# A nanobody against an AlpA family transcriptional regulator

The target, an AlpA family regulator from Pseudomonadota: MAQRTDTSTIPDALKNFDSLPDSANVRQSVVQGLVGCSAATVWRMVKRGSLPAPRKLSERVTTWNVGELRKALAE

The starting nanobody, numbered sequentially along its chain: QVQLVESGGGSVQAGGSLRLSCAASGNISSINAMGWFRQGPGKEREGVASIIIRYGITYYTDSVKGRFTISQDNAKNTIYLQMNSLKPEDTAMYFCAGMRPGQLKLLRREFYDYWGRGTQVTVSS

This is the structural model for those sequences.
């Protein structure tokens, strides 16, 4: 059985990820959904270089570029 | 442990269509993504199409974009590969594969943990 998330909240960007432009940026919750992992695991993947590094939109806003995520997921 | 069973392979003339199925059973909660890989004569196994099961997000190798569609039926724990406009170059053994959470490279065989036995697709001129 394919897993369905049991959370009451699924980010809109995750639901529509395939329709986002490569220039778009998404927050951590989308990245967690793509790789199926906790926040801690996402940051470990960033630290070891297996996941692209995020970009700062502002001092308090950290995002990932959709095009970079697609390349990492495909390649 | 996870079992993956492919079906739907066969022979077809160029321009034709086939639909492959892969049923998953066992500990399927350990799968984040599933994909189709193929191995042609004298070639290495290559990624064809992949899907993130939870959200239906899809990836395709360039040579099949617009011709192949990966999809899923979550109620049946099954993924599909609809193959249209088939070419002789698509002739290969097609394998279903499953990937655990926390992995990337959805078209790279090295990152898949579970594999089916494969189903043959033959496209004649």
């Amino acid at each position: 059985m394919a897993q369905r998330t049991d959370t009451s909240t699924i980010p809109d960007a995750l639901k529509n990820f395939d329709s986002l432009p490569d220039s778009a940026n998404v927050r951590q919750s989308v990245v967690q959904g793509l790789v199926g992992c906790s926040a801690a695991t996402v940051w470990r993947m960033v630290k070891r270089g297996s996941l692209p590094a995020p970009r700062k939109l502002s001092e308090r806003v950290t995002t990932w570029n959709v095009g970079e995520l697609r390349k990492a997921l495909a390649e | 442990q996870v079992q993956l069973v492919e079906s739907g392979g066969g022979s077809v003339q160029a321009g034709g269509s086939l639909r492959l199925s892969c049923a998953a059973s066992g500990n399927i909660s350990s799968i984040n993504a599933m994909g189709w890989f193929r191995q042609g004569p004298g070639k290495e196994r290559e990624g064809v199409a992949s899907i993130i099961i939870r959200y239906g997000i899809t990836y395709y190798t360039d040579s099949v974009k617009g011709r192949f569609t990966i999809s899923q039926d979550n109620a049946k724990n099954t993924i599909y590969l609809q193959m249209n406009s088939l070419k002789p170059e698509d002739t290969a053994m097609y394998f279903c594969a499953g990937m655990r959470p926390g992995q990337l490279k959805l078209l790279r065989r090295e990152f898949y943990d579970y594999w089916g036995r494969g189903t043959q697709v033959t496209v004649s001129s």

The site includes the target's helical residues L14, F17, D18 and L34, the turn around V35 and G36, and the C-terminal stretch from R70 to E75. The nanobody's CDR2 mostly packs side chains against it, while CDR3 makes several backbone hydrogen bonds.

All structures here are computed, as is every call on whether binding rises, falls or holds. Each variant is built from and compared with the parent, meaning the best design so far, and every change is in the nanobody.

## Position 102 in CDR3 and position 53 in CDR2

Between the parent and the G102→L variant, the better predicted binder is the parent. G102 makes a backbone hydrogen bond with target V35, and with leucine there the complex cannot be modelled reliably. Glycine probably allows a close approach that a side chain obstructs.

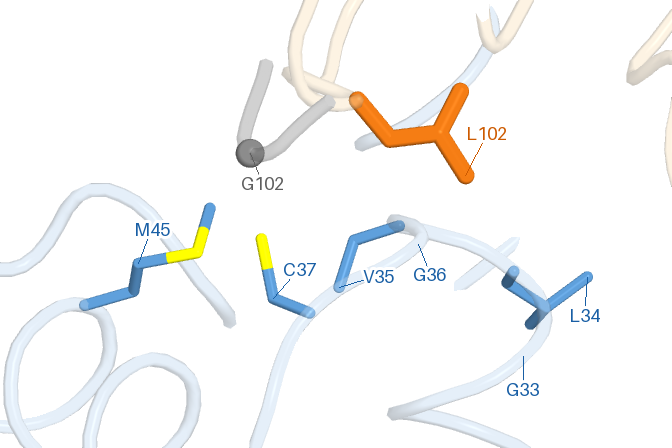
G102→L, overlaid on the parent's pose near target V35 and G36, with the old side chain gray, the new one orange and target residues blue. These views use one predicted model apiece and draw its polar contacts as dashes; the discussion ignores those that don't recur across predictions.

Variant I53→V is modelled as an improved binder and becomes the parent. Neither residue touches the target consistently, so the contacts don't explain why trimming one carbon from this CDR2 position helps.

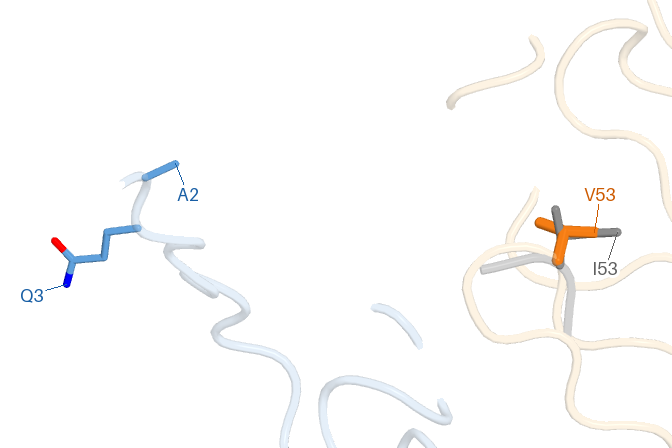
I53→V with target A2 and Q3.

G102→F: a much worse binder, by prediction. No dependable binding mode emerges, which suggests that a rigid ring is even harder than leucine to fit beside target V35.

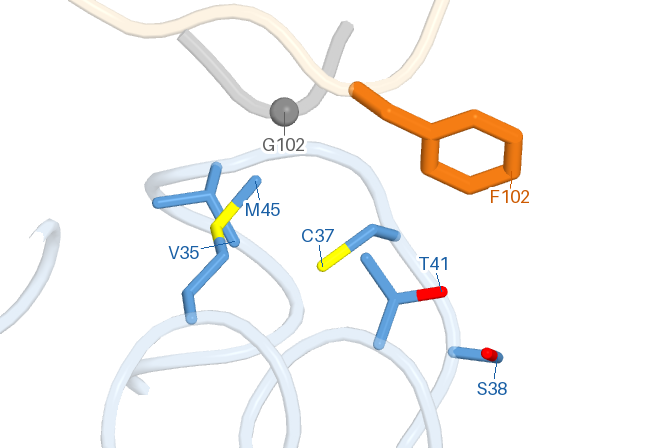
G102→F with target V35, C37, T41 and M45.

## The CDR2 face and its neighbours in CDR1 and CDR3

With Y55→F, I57→T and K105→V together, predicted affinity is far below the parent's. In the parent, Y55 rests on target I10, L14 and G33, and I57 on target F17 and D18. K105 lies against target E75 and bonds through its backbone to target A72 and L73. The variant gives up a hydroxyl, some hydrophobic surface and a charge at once, and its pose is too uncertain to assign blame.

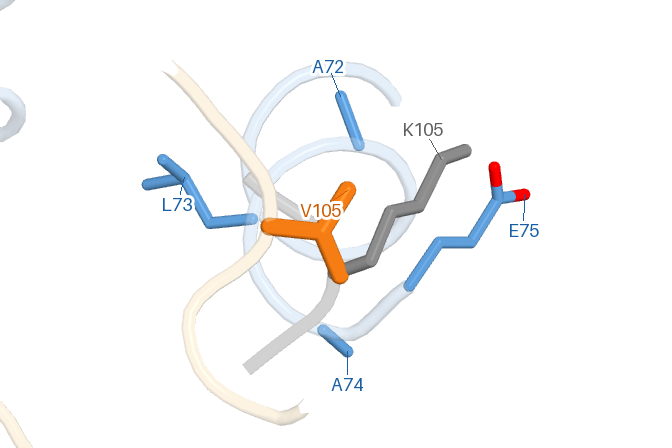
K105→V, one of this variant's changes, with target A72 to E75.

Comparing the N32→R, Y55→D, Y59→W variant with the parent, the prediction favors the parent. There, N32 in CDR1 hydrogen-bonds to the backbone of target L34, and Y59 leans on target L73. The variant's placement is unresolved. Putting aspartate against the nonpolar patch under Y55 could be costly, but so could either larger replacement.

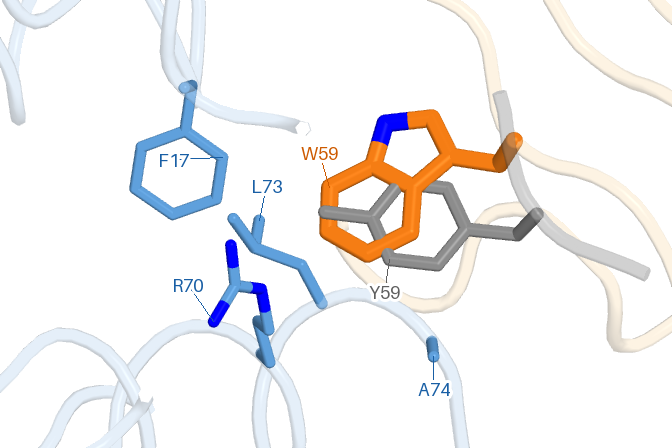
Y59→W with target F17, R70, L73 and A74.

Variant I52→T comes out as a weaker predicted binder. I52 sits against target L34, and the threonine version finds no convincing pose. Threonine keeps the branching but is shorter and more polar, likely a poor partner for leucine.

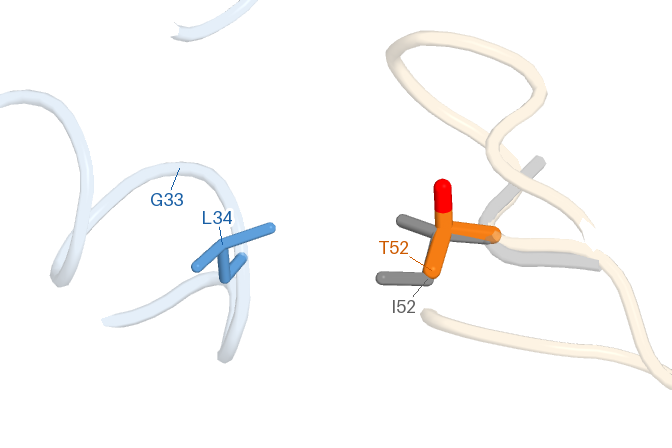
I52→T, overlaid on the parent's pose beside target G33 and L34.

N32→L: worse binding expected. Leucine is close to asparagine in size, but its side chain cannot hydrogen-bond to the backbone of target L34. That is a plausible cause, although the new contacts cannot be read with confidence.

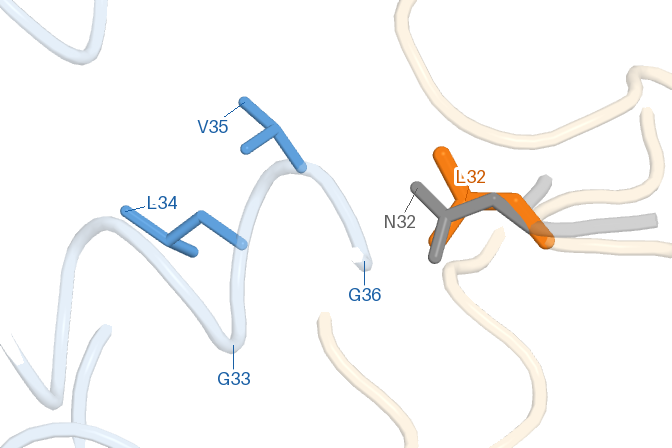
N32→L with target G33 to G36.

The P101→A variant's computed affinity is lower than the parent's. P101 covers target G36, and with alanine the docking becomes uncertain. Proline may both fill the space over that glycine and hold CDR3 in shape.

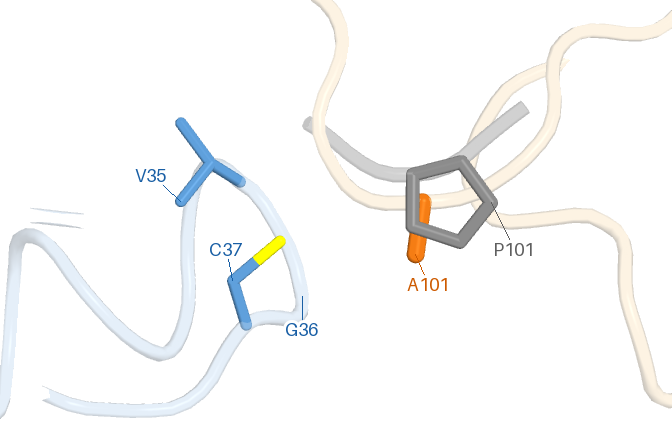
P101→A with target V35, G36 and C37.

Of the parent and the G56→S variant, neither is predicted to bind better, so the parent stays. Glycine and serine both only graze target D18, and the nanobody's Y59 picks up target R70 without evident benefit. This CDR2 position seems to have room for a small side chain.

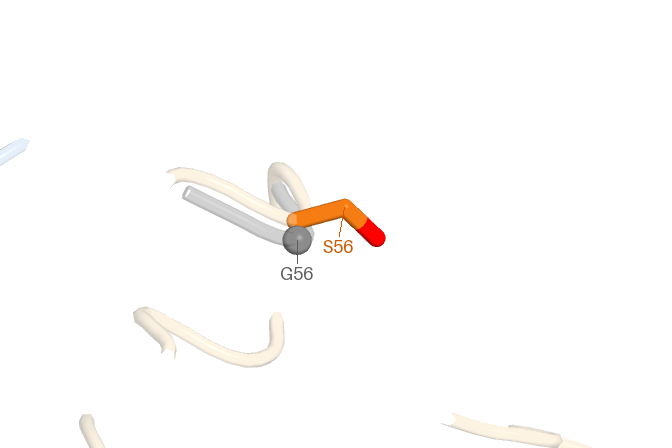
G56→S, with no target residue close enough to draw.

## Contacts with the target's backbone

Variant V53→I, K105→L, E110→D is modelled as a badly compromised binder, with no trustworthy pose. Of these positions, only K105 holds the target steadily in the parent, and leucine removes its charge beside target E75. However, V53→I also undoes the earlier gain, so the loss can't be pinned on one change.

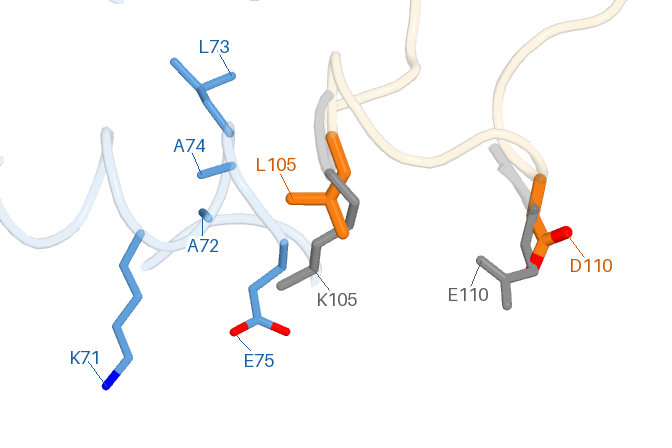
K105→L and E110→D with target K71 to E75.

G102→W: far worse predicted binding, again without a credible complex. Leucine, phenylalanine and tryptophan all cost binding here, the aromatics most, which fits a tight space around the backbone bond to target V35.

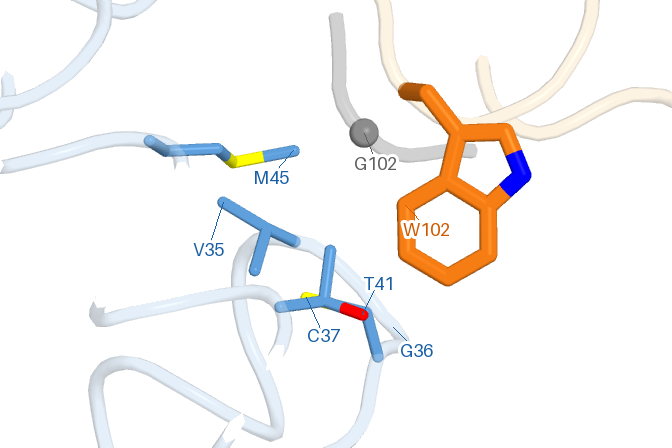
G102→W with target V35, G36, C37, T41 and M45.

For N32→M, expected affinity falls far below the parent's, and the pose is unsettled. Like leucine, methionine cannot replace the amide's bond to the backbone of target L34. Its extra length might explain the larger loss.

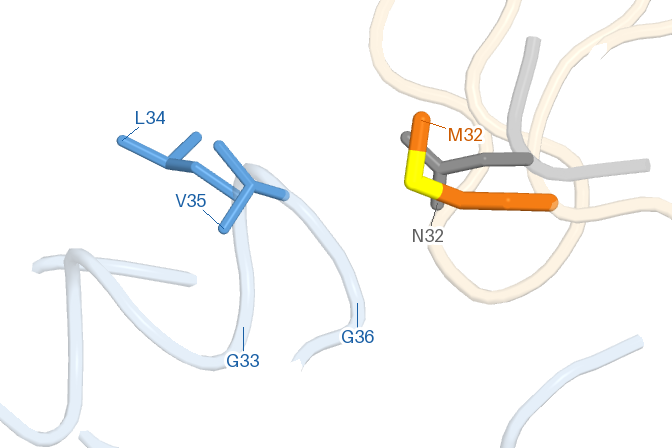
N32→M with target G33 to G36.

## Around target L34, F17 and the C-terminus

Between the parent and the I52→L, I57→Y, L106→F variant, the parent is the stronger predicted binder. L52 still meets target L34. Y57 keeps target F17 and D18, reaches target L34 and adds a hydrogen bond to target D18. F106 touches target V35 and L73 but lacks the backbone bond L106 makes to the latter.

Elsewhere, the nanobody's N32 switches its bond from target L34 to V35, and its P101 comes off target G36. The larger side chains may be nudging the nanobody out of position, so extra contacts need not mean a better fit.

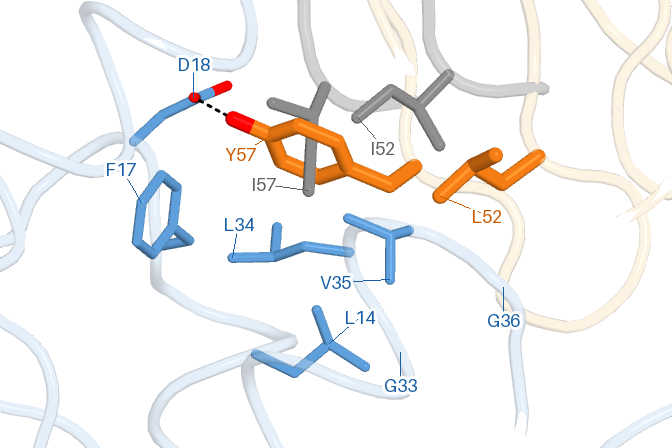
I57→Y and I52→L with target L14, F17, D18 and L34.

Variant K105→V, now on its own, is predicted to be a poorer binder and has no reliable pose. Valine cannot reach toward target E75 as lysine does, and its branching might disturb the backbone bonds to target A72 and L73.

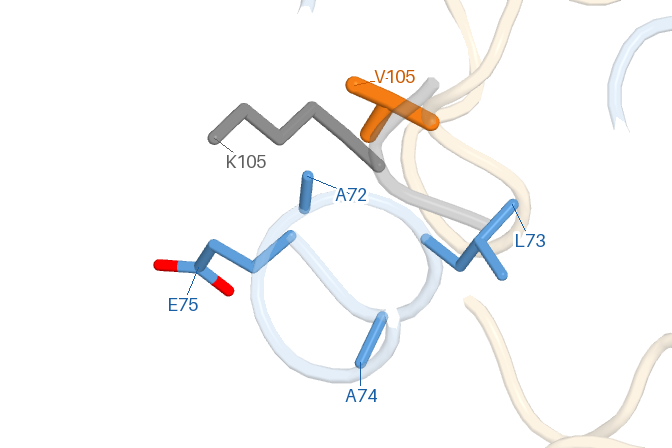
K105→V with target A72 to E75.

I52→L, I57→L and T58→S: essentially no predicted change in binding, and the parent is kept. L52 stays on target L34, L57 retains only target F17, and S58 loses the backbone bond T58 makes to target D18. Meanwhile, the nanobody's K105 trades its backbone bonds for a salt bridge with target E75, and its L104 shifts from target M45 to V35. Gains and losses may cancel.

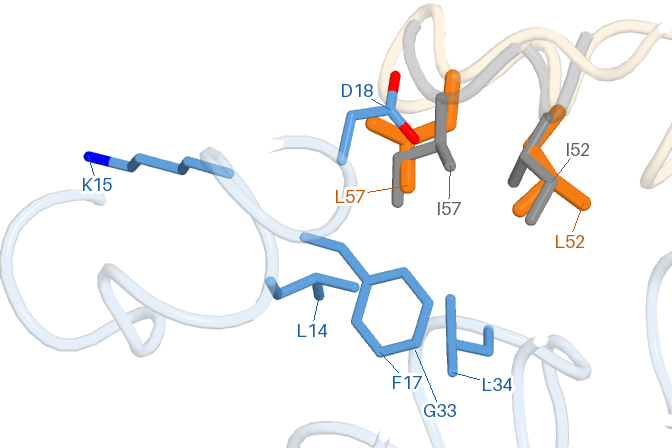
I57→L and I52→L with target L14, F17, D18 and L34.

With V53→T, Y59→L and K105→G, computed affinity rises above the parent's, and all three changes are carried forward. T53 still has no steady contact, and L59 rests on target A74 where tyrosine met target L73. G105 keeps the backbone bond to target L73 while losing the contacts with target A72 and E75. No single change can take the credit, but lysine is evidently dispensable in this combination.

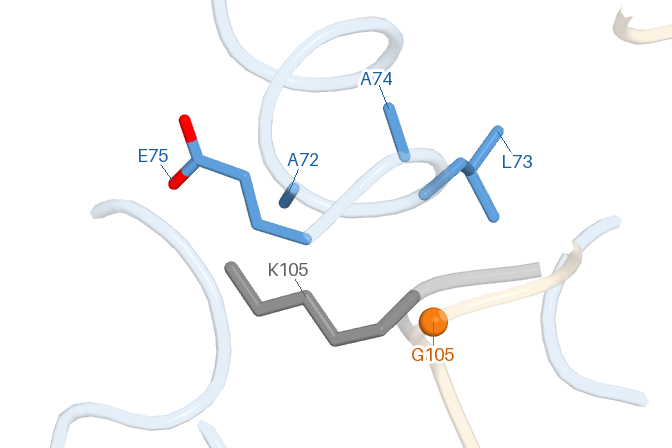
K105→G with target A72 to E75.

Of the new parent and the L104→T variant, the better predicted binder is the variant, which takes over as parent. Leucine at this CDR3 position touches target V35, M45, L51, A72 and L73, whereas threonine touches only L51 and A72. The contacts alone don't explain the gain, though a shorter side chain may let the loop settle more comfortably.

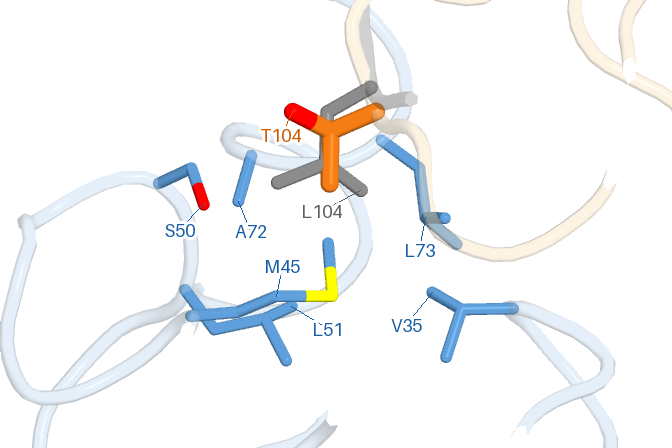
L104→T with target V35, M45, L51, A72 and L73.

Variant G105→H is modelled as equivalent to the parent, so glycine stays. Histidine keeps the backbone bond to target L73, restores the one to target A72 and lies against target E75. Size alone therefore seems an unlikely explanation for the earlier valine result.

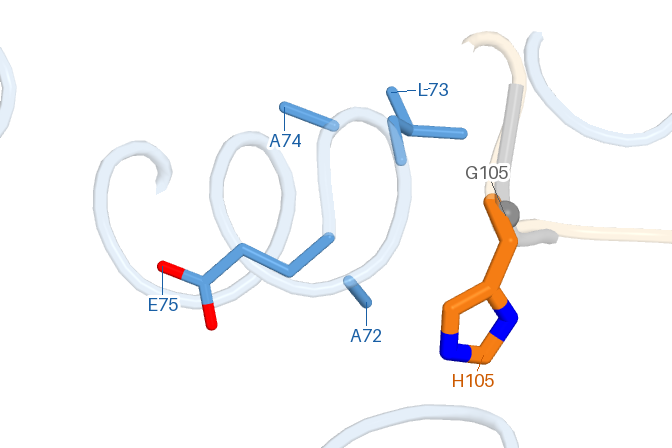
G105→H with target A72 to E75.

## The interface as a whole

The best design carries I53→T (by way of valine), Y59→L, L104→T and K105→G. It has a confidently modelled interface and is predicted to bind far better than the starting nanobody.

Its sequence: QVQLVESGGGSVQAGGSLRLSCAASGNISSINAMGWFRQGPGKEREGVASIITRYGITLYTDSVKGRFTISQDNAKNTIYLQMNSLKPEDTAMYFCAGMRPGQTGLLRREFYDYWGRGTQVTVSS

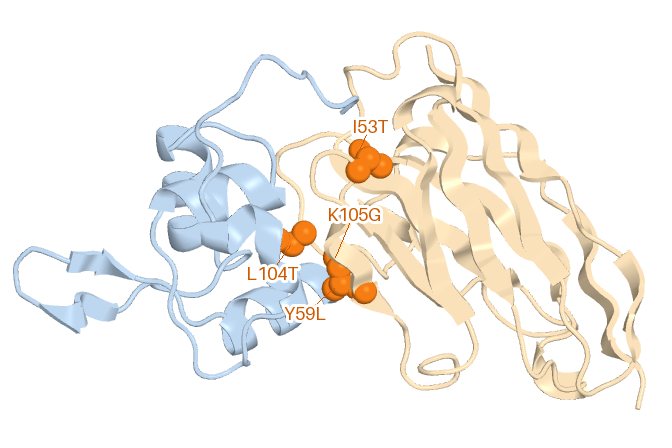
The final complex, with the target pale blue, the nanobody pale orange and side chains that differ from the start as orange spheres.

Around target L34 to G36, the predictions favor a close fit from the nanobody's N32 amide, P101 ring and G102 backbone. Avoid leucine or methionine at 32, alanine at 101 and bulk at 102.

In CDR2, they favor a nonpolar residue at 52 against target L34, with isoleucine preferred to threonine. The best design also keeps Y55 over target I10 and L14, I57 on target F17, and T58 bonded to target D18, though none of these is changed in isolation. Position 53 does better with valine than isoleucine, and T53 and L59 are supported only in combination with G105.

Along target A72 to E75, the predictions favor backbone hydrogen bonds from the nanobody's residues 105 to 107, with L106 on target L73 and R108 at target E75. Threonine suits 104 better than leucine. At 105, glycine or histidine serves, while valine, and possibly leucine, is best avoided. Adding bulk just to gain contacts brings no predicted benefit in these variants.